# Side-chain swaps in a nanobody against an adenosylcobinamide kinase

Our target is the bifunctional adenosylcobinamide kinase/adenosylcobinamide-phosphate guanylyltransferase of Metabacillus fastidiosus.

Target sequence: MHFVCGGAFQGKKKWVKSFYKLDDEQCRCFNGYSELVFPDLSSCNGIVIIEGIEMMIQSFGSVNARQEFRSILEQWMDWILSSVQNKLIIIGCEIGMGIVPLEKENRVWRDIVGWCYQDIAARASRVDKVWCGLAERLK

Starting nanobody, numbered sequentially along the chain: EVQLVESGGGLVQPGGSLTLSCAASGFTFSSYLMAWYRQAPGKKRELVAFILISGSIFYMDSVKGRFTISRDNAKNSVYLQMNSLRAEDTAVYYCAAVNTRLFYQSWGQGTLVTVSS

Predicted starting complex, target first:
């Protein structure tokens, strides 16, 4: 599993596609800004890119969100292990890297997203941070 | 079977207001996250706002402060109050019901909102 993080508009998806030498037809893409539902990967084969993971995490809406997300991560890890052709790339926007909204609910969701990012990073074989189209490998 | 029926779309002048409604049936409405999406001509469908089971609300920055989402569990309905409408708000607006436990999201047929002078 490869986790790619960075701020909004930093070129994360473009960098991923360049790094893996992919065109639009060589991977299955899911976008949390297009659908809030976490994808079921059991019908997928090959390279999967999940972007906007922060929106999917926010859709849980409960104190149990971290535990529910860990259960999803376990299912995705099982999918990765089911075939040598299966590769998962998760793209997340860094939350709280700017002026934070005053609303209490936004602070709570920032913290939950941050904890879920730690859980992704702990399970990932590689972690990169992308800034201005440039990647720094962190793991 | 999940059914979502949007209504309240129409033609409105810039700066005007509209209220969209979505009537839901075929599921336990109070147990679902409800969302509004929109699709402008030639663009991908995008999230507008969602309201959690708890009543907590998220807005995209493009609509924050102008749009208000609400739900009425007694009427199995979700609403989108749209104020200070702009030309860029012109789109087909879709209601969605989200079940994250079943990895499933249901869609309505959409209602057209046109913001034009």
């Amino acid at each position: 599993m490869h986790f790619v993080c960075g701020g909004a508009f930093q070129g994360k998806k473009k960098w991923v596609k360049s790094f893996y030498k992919l065109d639009d037809e060589q991977c299955r893409c899911f976008n949390g800004y297009s659908e809030l539902v976490f994808p079921d990967l059991s019908s997928c084969n090959g390279i999967v890119i999940i972007e906007g993971i922060e929106m999917m995490i926010q859709s849980f809406g409960s104190v149990n969100a971290r535990q529910e997300f860990r259960s999803i991560l376990e299912q995705w890890m099982d999918w990765i292990l089911s075939s040598v052709q299966n590769k998962l790339i998760i793209i997340g926007c860094e939350i709280g890297m700017g002026i934070v909204p005053l609303e209490k609910e936004n602070r709570v969701w920032r913290d939950i997203v941050g904890w879920c990012y730690q859980d992704i990073a702990a399970r990932a074989s590689r972690v990169d941070k992308v800034w201005c189209g440039l990647a720094e490998r962190l793991k | 079977e999940v059914q979502l029926v949007e209504s309240g779309g129409g033609l409105v002048q810039p700066g005007g207001s509209l209220t969209l409604s979505c009537a839901a049936s075929g599921f336990t409405f109070s147990s679902y996250l409800m969302a509004w999406y929109r699709q402008a001509p030639g663009k991908k469908r995008e999230l507008v706002a969602f309201i959690l089971i708890s009543g907590s609300i998220f807005y995209m920055d493009s609509v924050k402060g102008r749009f208000t989402i609400s739900r009425d569990n007694a009427k199995n309905s979700v609403y989108l109050q749209m104020n200070s409408l702009r030309a860029e708000d012109t789109a087909v607006y879709y209601c969605a019901a989200v079940n994250t436990r079943l990895f499933y999201q249901s869609w309505g047929q959409g209602t057209l909102v046109t913001v034009s002078s």

Every structure and outcome here comes from computation, with nothing measured at the bench.

## Round 1: F50M/V98W

We begin with nanobody F50 and V98, which both rest on target L36; F50 also meets target Q58. The F50M/V98W mutant should bind far less avidly than the parent, our term for the best design so far. No reliable bound arrangement emerges. Tryptophan may crowd L36, though we cannot separate the two swaps.

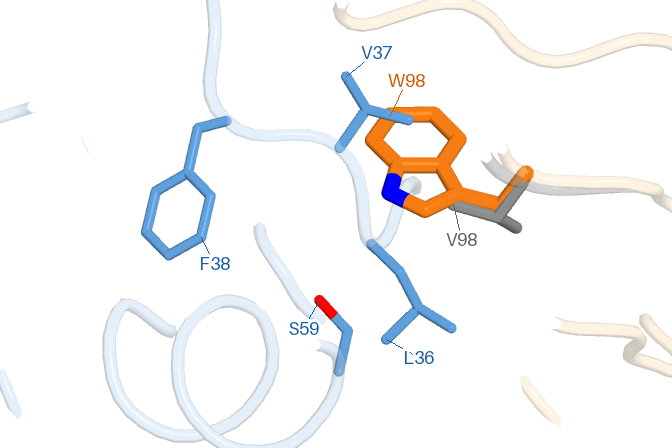
V98W, overlaid on the parent's pose near target L36 and V37, with the old side chain gray, the new one orange and target residues blue. Here and below, any dashes link polar atoms that lie close in one sampled model; the discussion ignores those that don't recur across predictions.

## Round 2: L33H/S56T

In the nanobody, L33 of CDR1 lies against target L36 and S59, while S56 of CDR2 grazes target E105. Relative to the parent, L33H/S56T is predicted to make the interaction much weaker. The complex is too uncertain to read, but polar histidine may fit poorly beside the target's leucine.

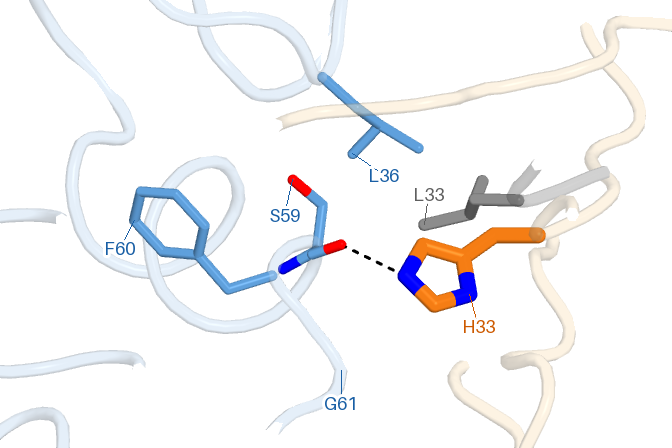
L33H beside target L36 and S59.

## Round 3: L33V/T100Q

Still on the starting design, we shorten that same leucine and replace CDR3's T100, which touches target F60. Note that L33V/T100Q improves predicted affinity, so it becomes the parent. V33 only brushes target S59. Q100 hydrogen-bonds to S59 and the target backbone at L36 and F38, and lies against V37, F38 and F60. Either glutamine's reach or reduced crowding from valine could explain the gain.

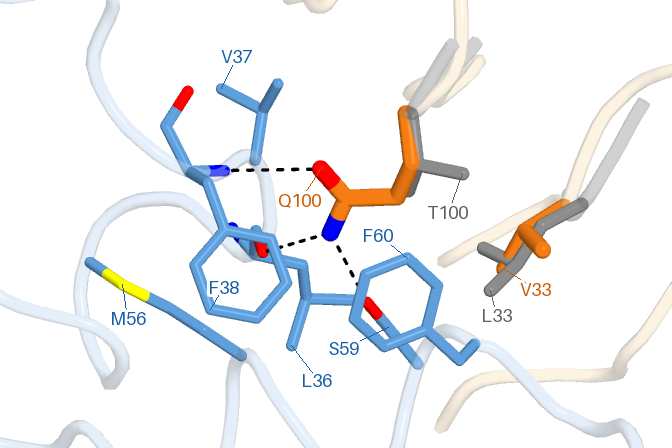
T100Q and L33V with target L36, F38, S59 and F60.

## Round 4: F50T/Q100T

Now we reverse that well-connected glutamine and shrink CDR2's F50, which covers target L36, M55 and Q58. The F50T/Q100T mutant should bind about as the parent does, and we keep the parent. T50 makes little contact, and T100 retains only target F60. These losses don't explain the tie, which cautions us against crediting Q100 alone for the previous gain.

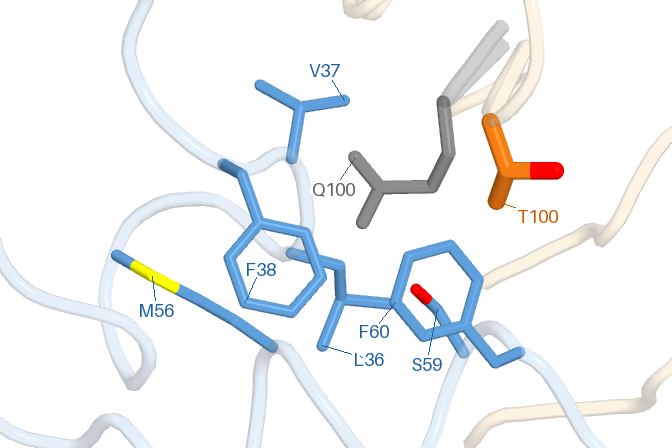
Q100T near target L36, F38 and F60.

## Round 5: S54T/F103N

Nanobody S54 skims target G61, and F103 in CDR3 sits against target F38, D40 and I72. Relative to the parent, S54T/F103N makes the modelled interaction neither stronger nor weaker, so we leave it behind. Both new residues touch only lightly, while nanobody S56 gains target E105 and Q105 bonds to the target's V37 backbone. The ring at 103 seems dispensable.

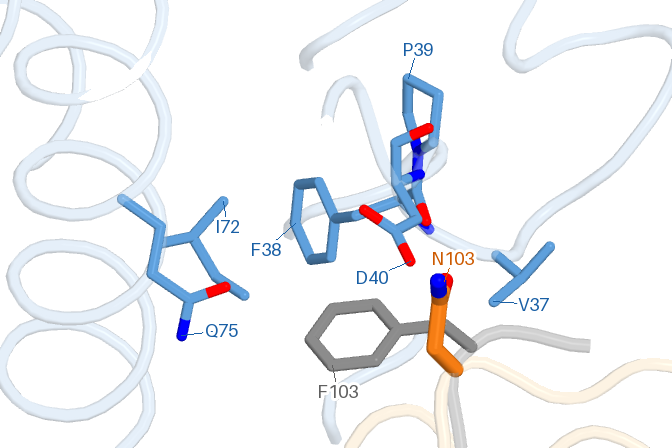
F103N facing target F38, D40 and I72.

## Round 6: S56K/Q105Y

Next come nanobody S56, near target E105, and CDR3's Q105, which contacts target E35 and V37 and hydrogen-bonds to the L36 backbone. For S56K/Q105Y, expect sharply weakened affinity. We get no dependable placement of the nanobody. Tyrosine may be unable to reproduce glutamine's bond, although lysine could share the blame.

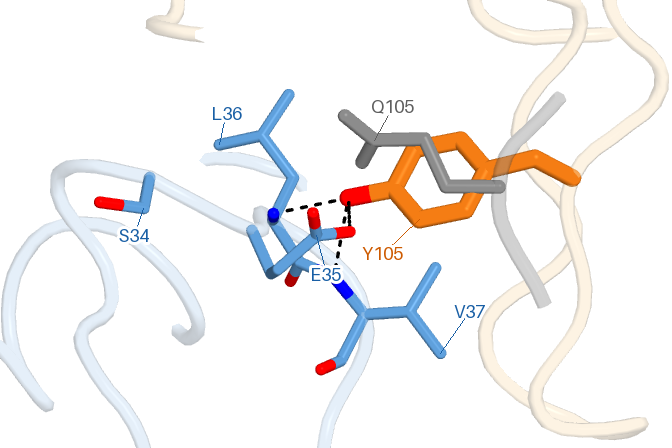
Q105Y alongside target E35, L36 and V37.

## Round 7: L52T/F103M

CDR2's L52 leans on target S59 and G61, and nanobody F103 still meets target F38, D40 and I72. The L52T/F103M mutant should bind far more avidly than the parent, and replaces it. T52 contacts target S59 and F60, while M103 keeps D40 and I72. Nanobody R101 gains a salt bridge to target E68, and Q105 bonds to the target's V37 backbone. Perhaps the slimmer pair lets both loops settle.

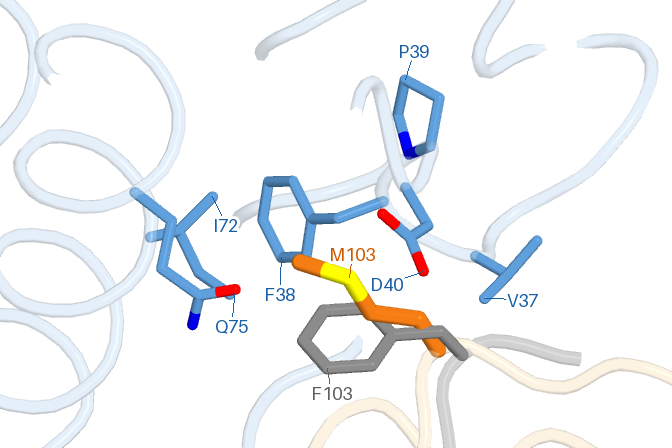
F103M among target F38, D40 and I72.

## Round 8: S54R/S56R

Two CDR2 serines become arginines: S54, at the edge of target G61, and S56, now hydrogen-bonded to target E105. Relative to the parent, S54R/S56R leaves the computed interaction about level, so the serines stay. R54 meets target S62. R56 reaches target E105 and W109 and bonds to the Q58 and F60 backbone. Nanobody T52 loses target S59, however, and ordering long side chains may offset the gains.

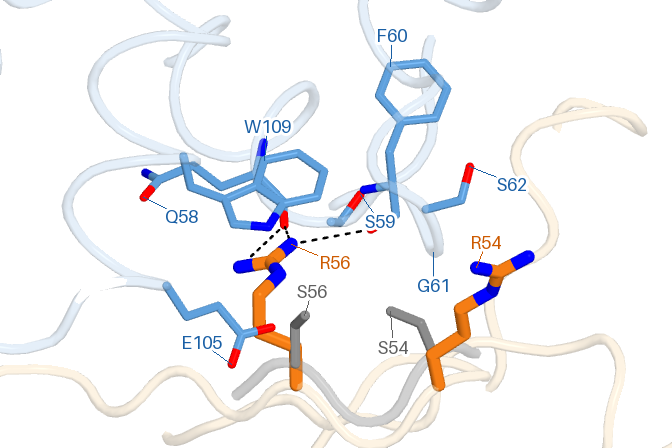
S56R and S54R with target Q58, S62, E105 and W109.

## Round 9: I57T/M103R

Nanobody I57 has no lasting target contact, whereas M103 touches target D40 and I72. Note that I57T/M103R leaves predicted affinity essentially as is, and the parent stands. R103 lies against target F38 and D40, bonding to Q75 and the P39 backbone. This looks like an even trade, since nanobody R101 loses its salt bridge, and L47 and Q105 lose bonds to the target backbone.

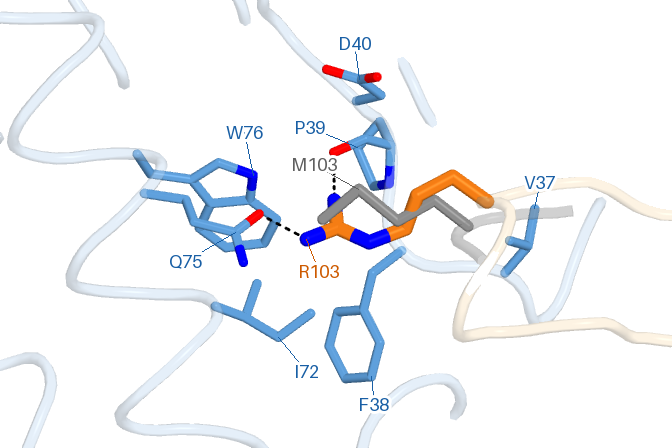
M103R near target P39, D40 and Q75.

## Round 10: S54D/Y104L

Here both nanobody residues are peripheral, with S54 grazing target G61 and Y104 grazing target V37. The S54D/Y104L mutant should bind more avidly than the parent, and we carry it forward. D54 hydrogen-bonds to the target's S62 backbone, L104 stays marginal, and nanobody M103 loses target I72. Aspartate is a good acceptor for a backbone amide, a plausible reason, though leucine may contribute.

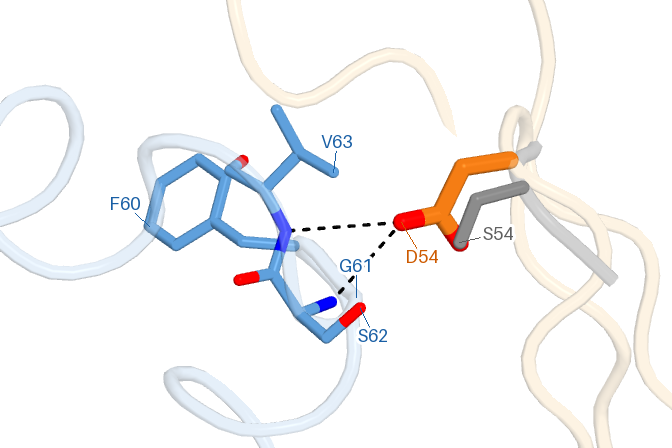
S54D beside target G61 and S62.

## Round 11: F50Q/S56H

Nanobody F50 now covers target L36, Q58 and S59, while S56 brushes target G61 and S62. Relative to the parent, F50Q/S56H is expected to weaken the interaction greatly. H56 bonds to target E105 and W109, but Q50 keeps only L36. In the framework, M60 loses target Y33 and K64 loses a salt bridge to target E103. The new bonds apparently cannot repay those losses.

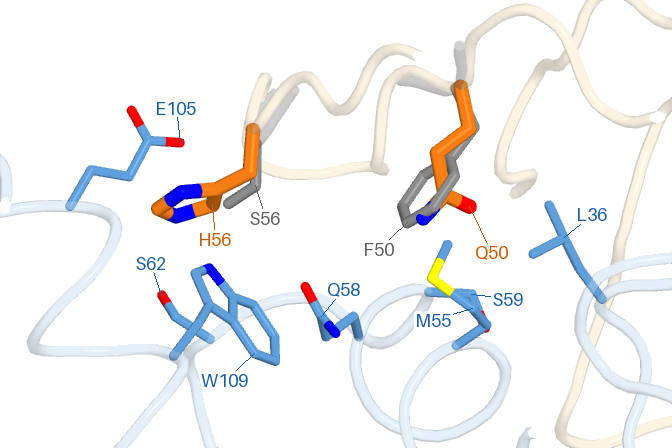
F50Q and S56H with target L36, Q58, E105 and W109.

## Round 12: F58W/Q105N

CDR2's F58 rests on target M55, Q58 and W109, and nanobody Q105 bonds to the target backbone at L36 and V37. With F58W/Q105N, predicted affinity falls steeply. The nanobody shifts, W58 sits on target Y33 and M55, and N105 holds no stable contact. Asparagine may be too short, tryptophan too bulky, or both.

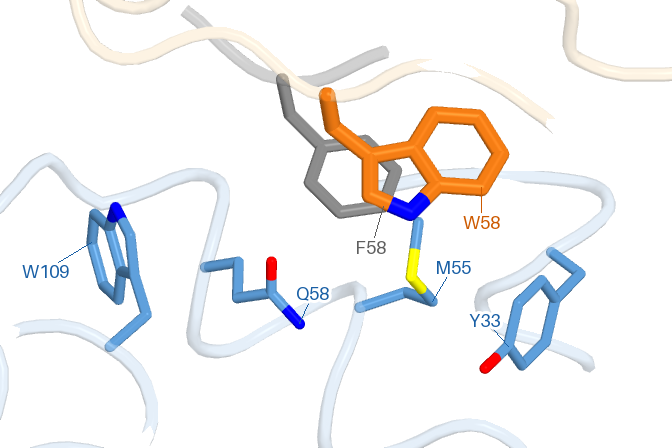
F58W among target Y33, M55, Q58 and W109.

## Round 13: T52I/D54E

We enlarge nanobody T52, which touches target S59 and G61, and D54, which bonds to the target's S62 backbone. The T52I/D54E mutant should bind less avidly than the parent. I52 trades S59 for target W109, and E54 bonds to the target's V63 backbone instead. Nanobody F58 loses target M55 and K64 loses its salt bridge, suggesting that the added bulk displaces CDR2.

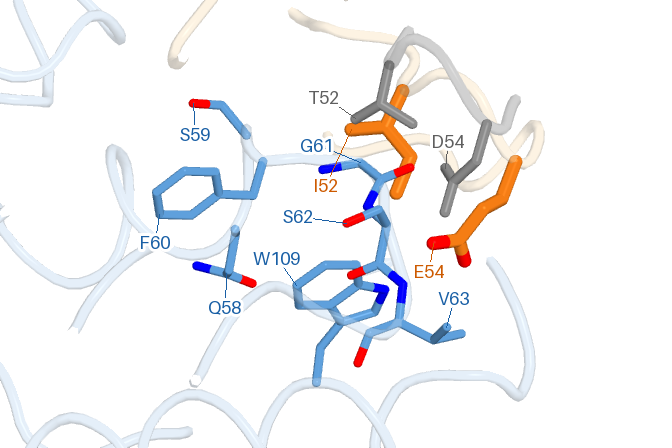
T52I and D54E near target S59, S62, V63 and W109.

## Round 14: F50L/V98I

We return to nanobody F50, over target L36, Q58 and S59, and V98, against target L36 and V37. Relative to the parent, F50L/V98I makes the predicted interaction much weaker, leaving no trustworthy complex to inspect. Since a variant with threonine at 50 holds level, limited room at 98 is a reasonable suspicion.

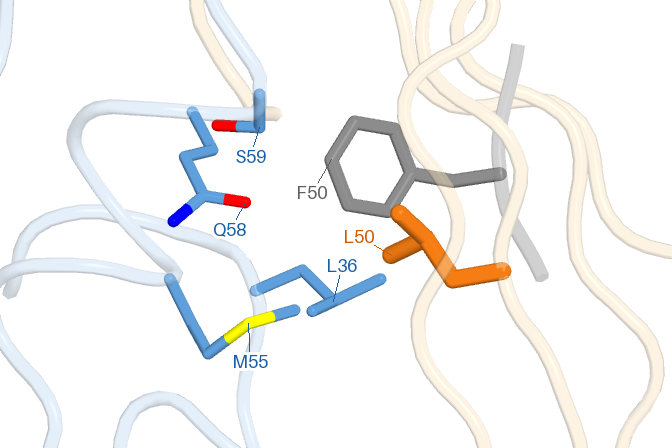
F50L facing target L36, Q58 and S59.

## Round 15: V33N/D54L

Nanobody V33 lightly touches target L36 and S59, and D54 holds the target's S62 backbone. Note that V33N/D54L severely weakens computed affinity. The bound geometry is unresolved. Leucine's side chain cannot hydrogen-bond, and asparagine may be costly to bury near L36, so either could be responsible.

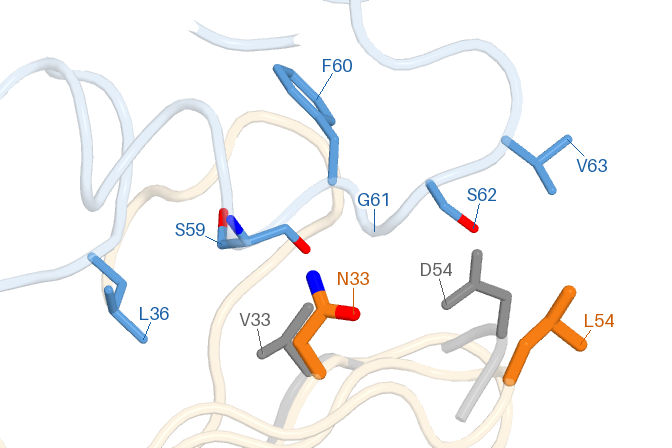
D54L and V33N, overlaid on the parent's pose, with target L36, S59 and S62.

## Round 16: S56T/Q100Y

Nanobody S56 skirts target G61 and S62, while Q100 bonds to target S59 and the L36 and F38 backbone. The S56T/Q100Y mutant should bind less avidly than the parent. T56 meets target W109. Y100 bonds to S59 and lies on target F38 and F60, but drops the L36 and F38 bonds. Threonine lacks those too in the round 4 tie, so tyrosine's bulk or the accompanying swap may matter more.

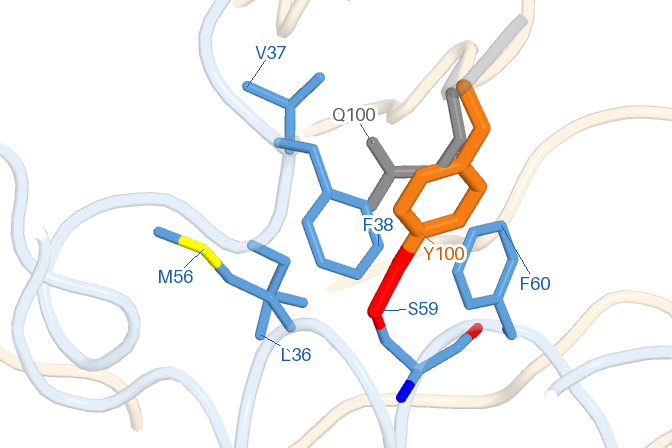
Q100Y beside target L36, F38, S59 and F60.

## What this target wants from a binder

The best design comes from round 10. It carries L33V/L52T/S54D/T100Q/F103M/Y104L and is predicted to bind far more strongly than the start, with a confidently modelled interface.

Final sequence: EVQLVESGGGLVQPGGSLTLSCAASGFTFSSYVMAWYRQAPGKKRELVAFITIDGSIFYMDSVKGRFTISRDNAKNSVYLQMNSLRAEDTAVYYCAAVNQRLMLQSWGQGTLVTVSS

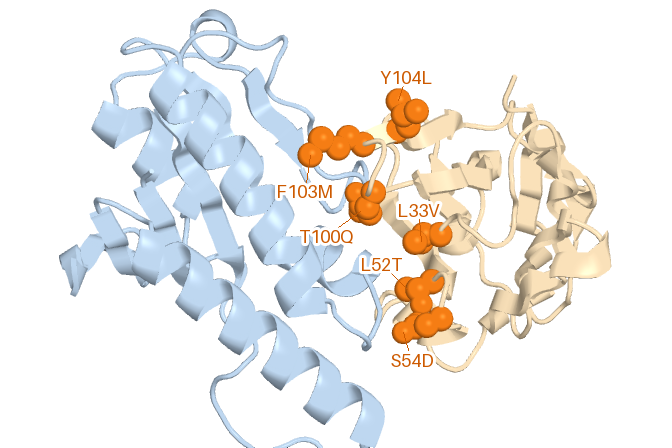
The final complex, with the target pale blue, the nanobody pale orange and side chains that differ from the start as orange spheres.

The predictions favor a binder that surrounds target L36 with nonpolar side chains and hydrogen-bonds to the backbone of its loop. Nanobody L47, F50 and V98 supply the packing, while Y37, Q100 and Q105 supply polar side chains, although a variant lacking both F50 and Q100 holds level.

Along target M55 to S62, they favor phenylalanine at nanobody position 58, compact threonine at 52 and a short acceptor, aspartate, at 54, with a small valine at 33. Positive charges at nanobody 64 and 101 pair with target E103 and E68. Position 103 tolerates varied chemistry, with methionine in the best design.

Because the swaps come in pairs, the warnings are tentative. The predictions disfavor extra bulk at nanobody 58, 98 and 100, polar residues at 33, and replacing Q105. They also give no net reward for new contacts at 56 when established ones are lost along the way.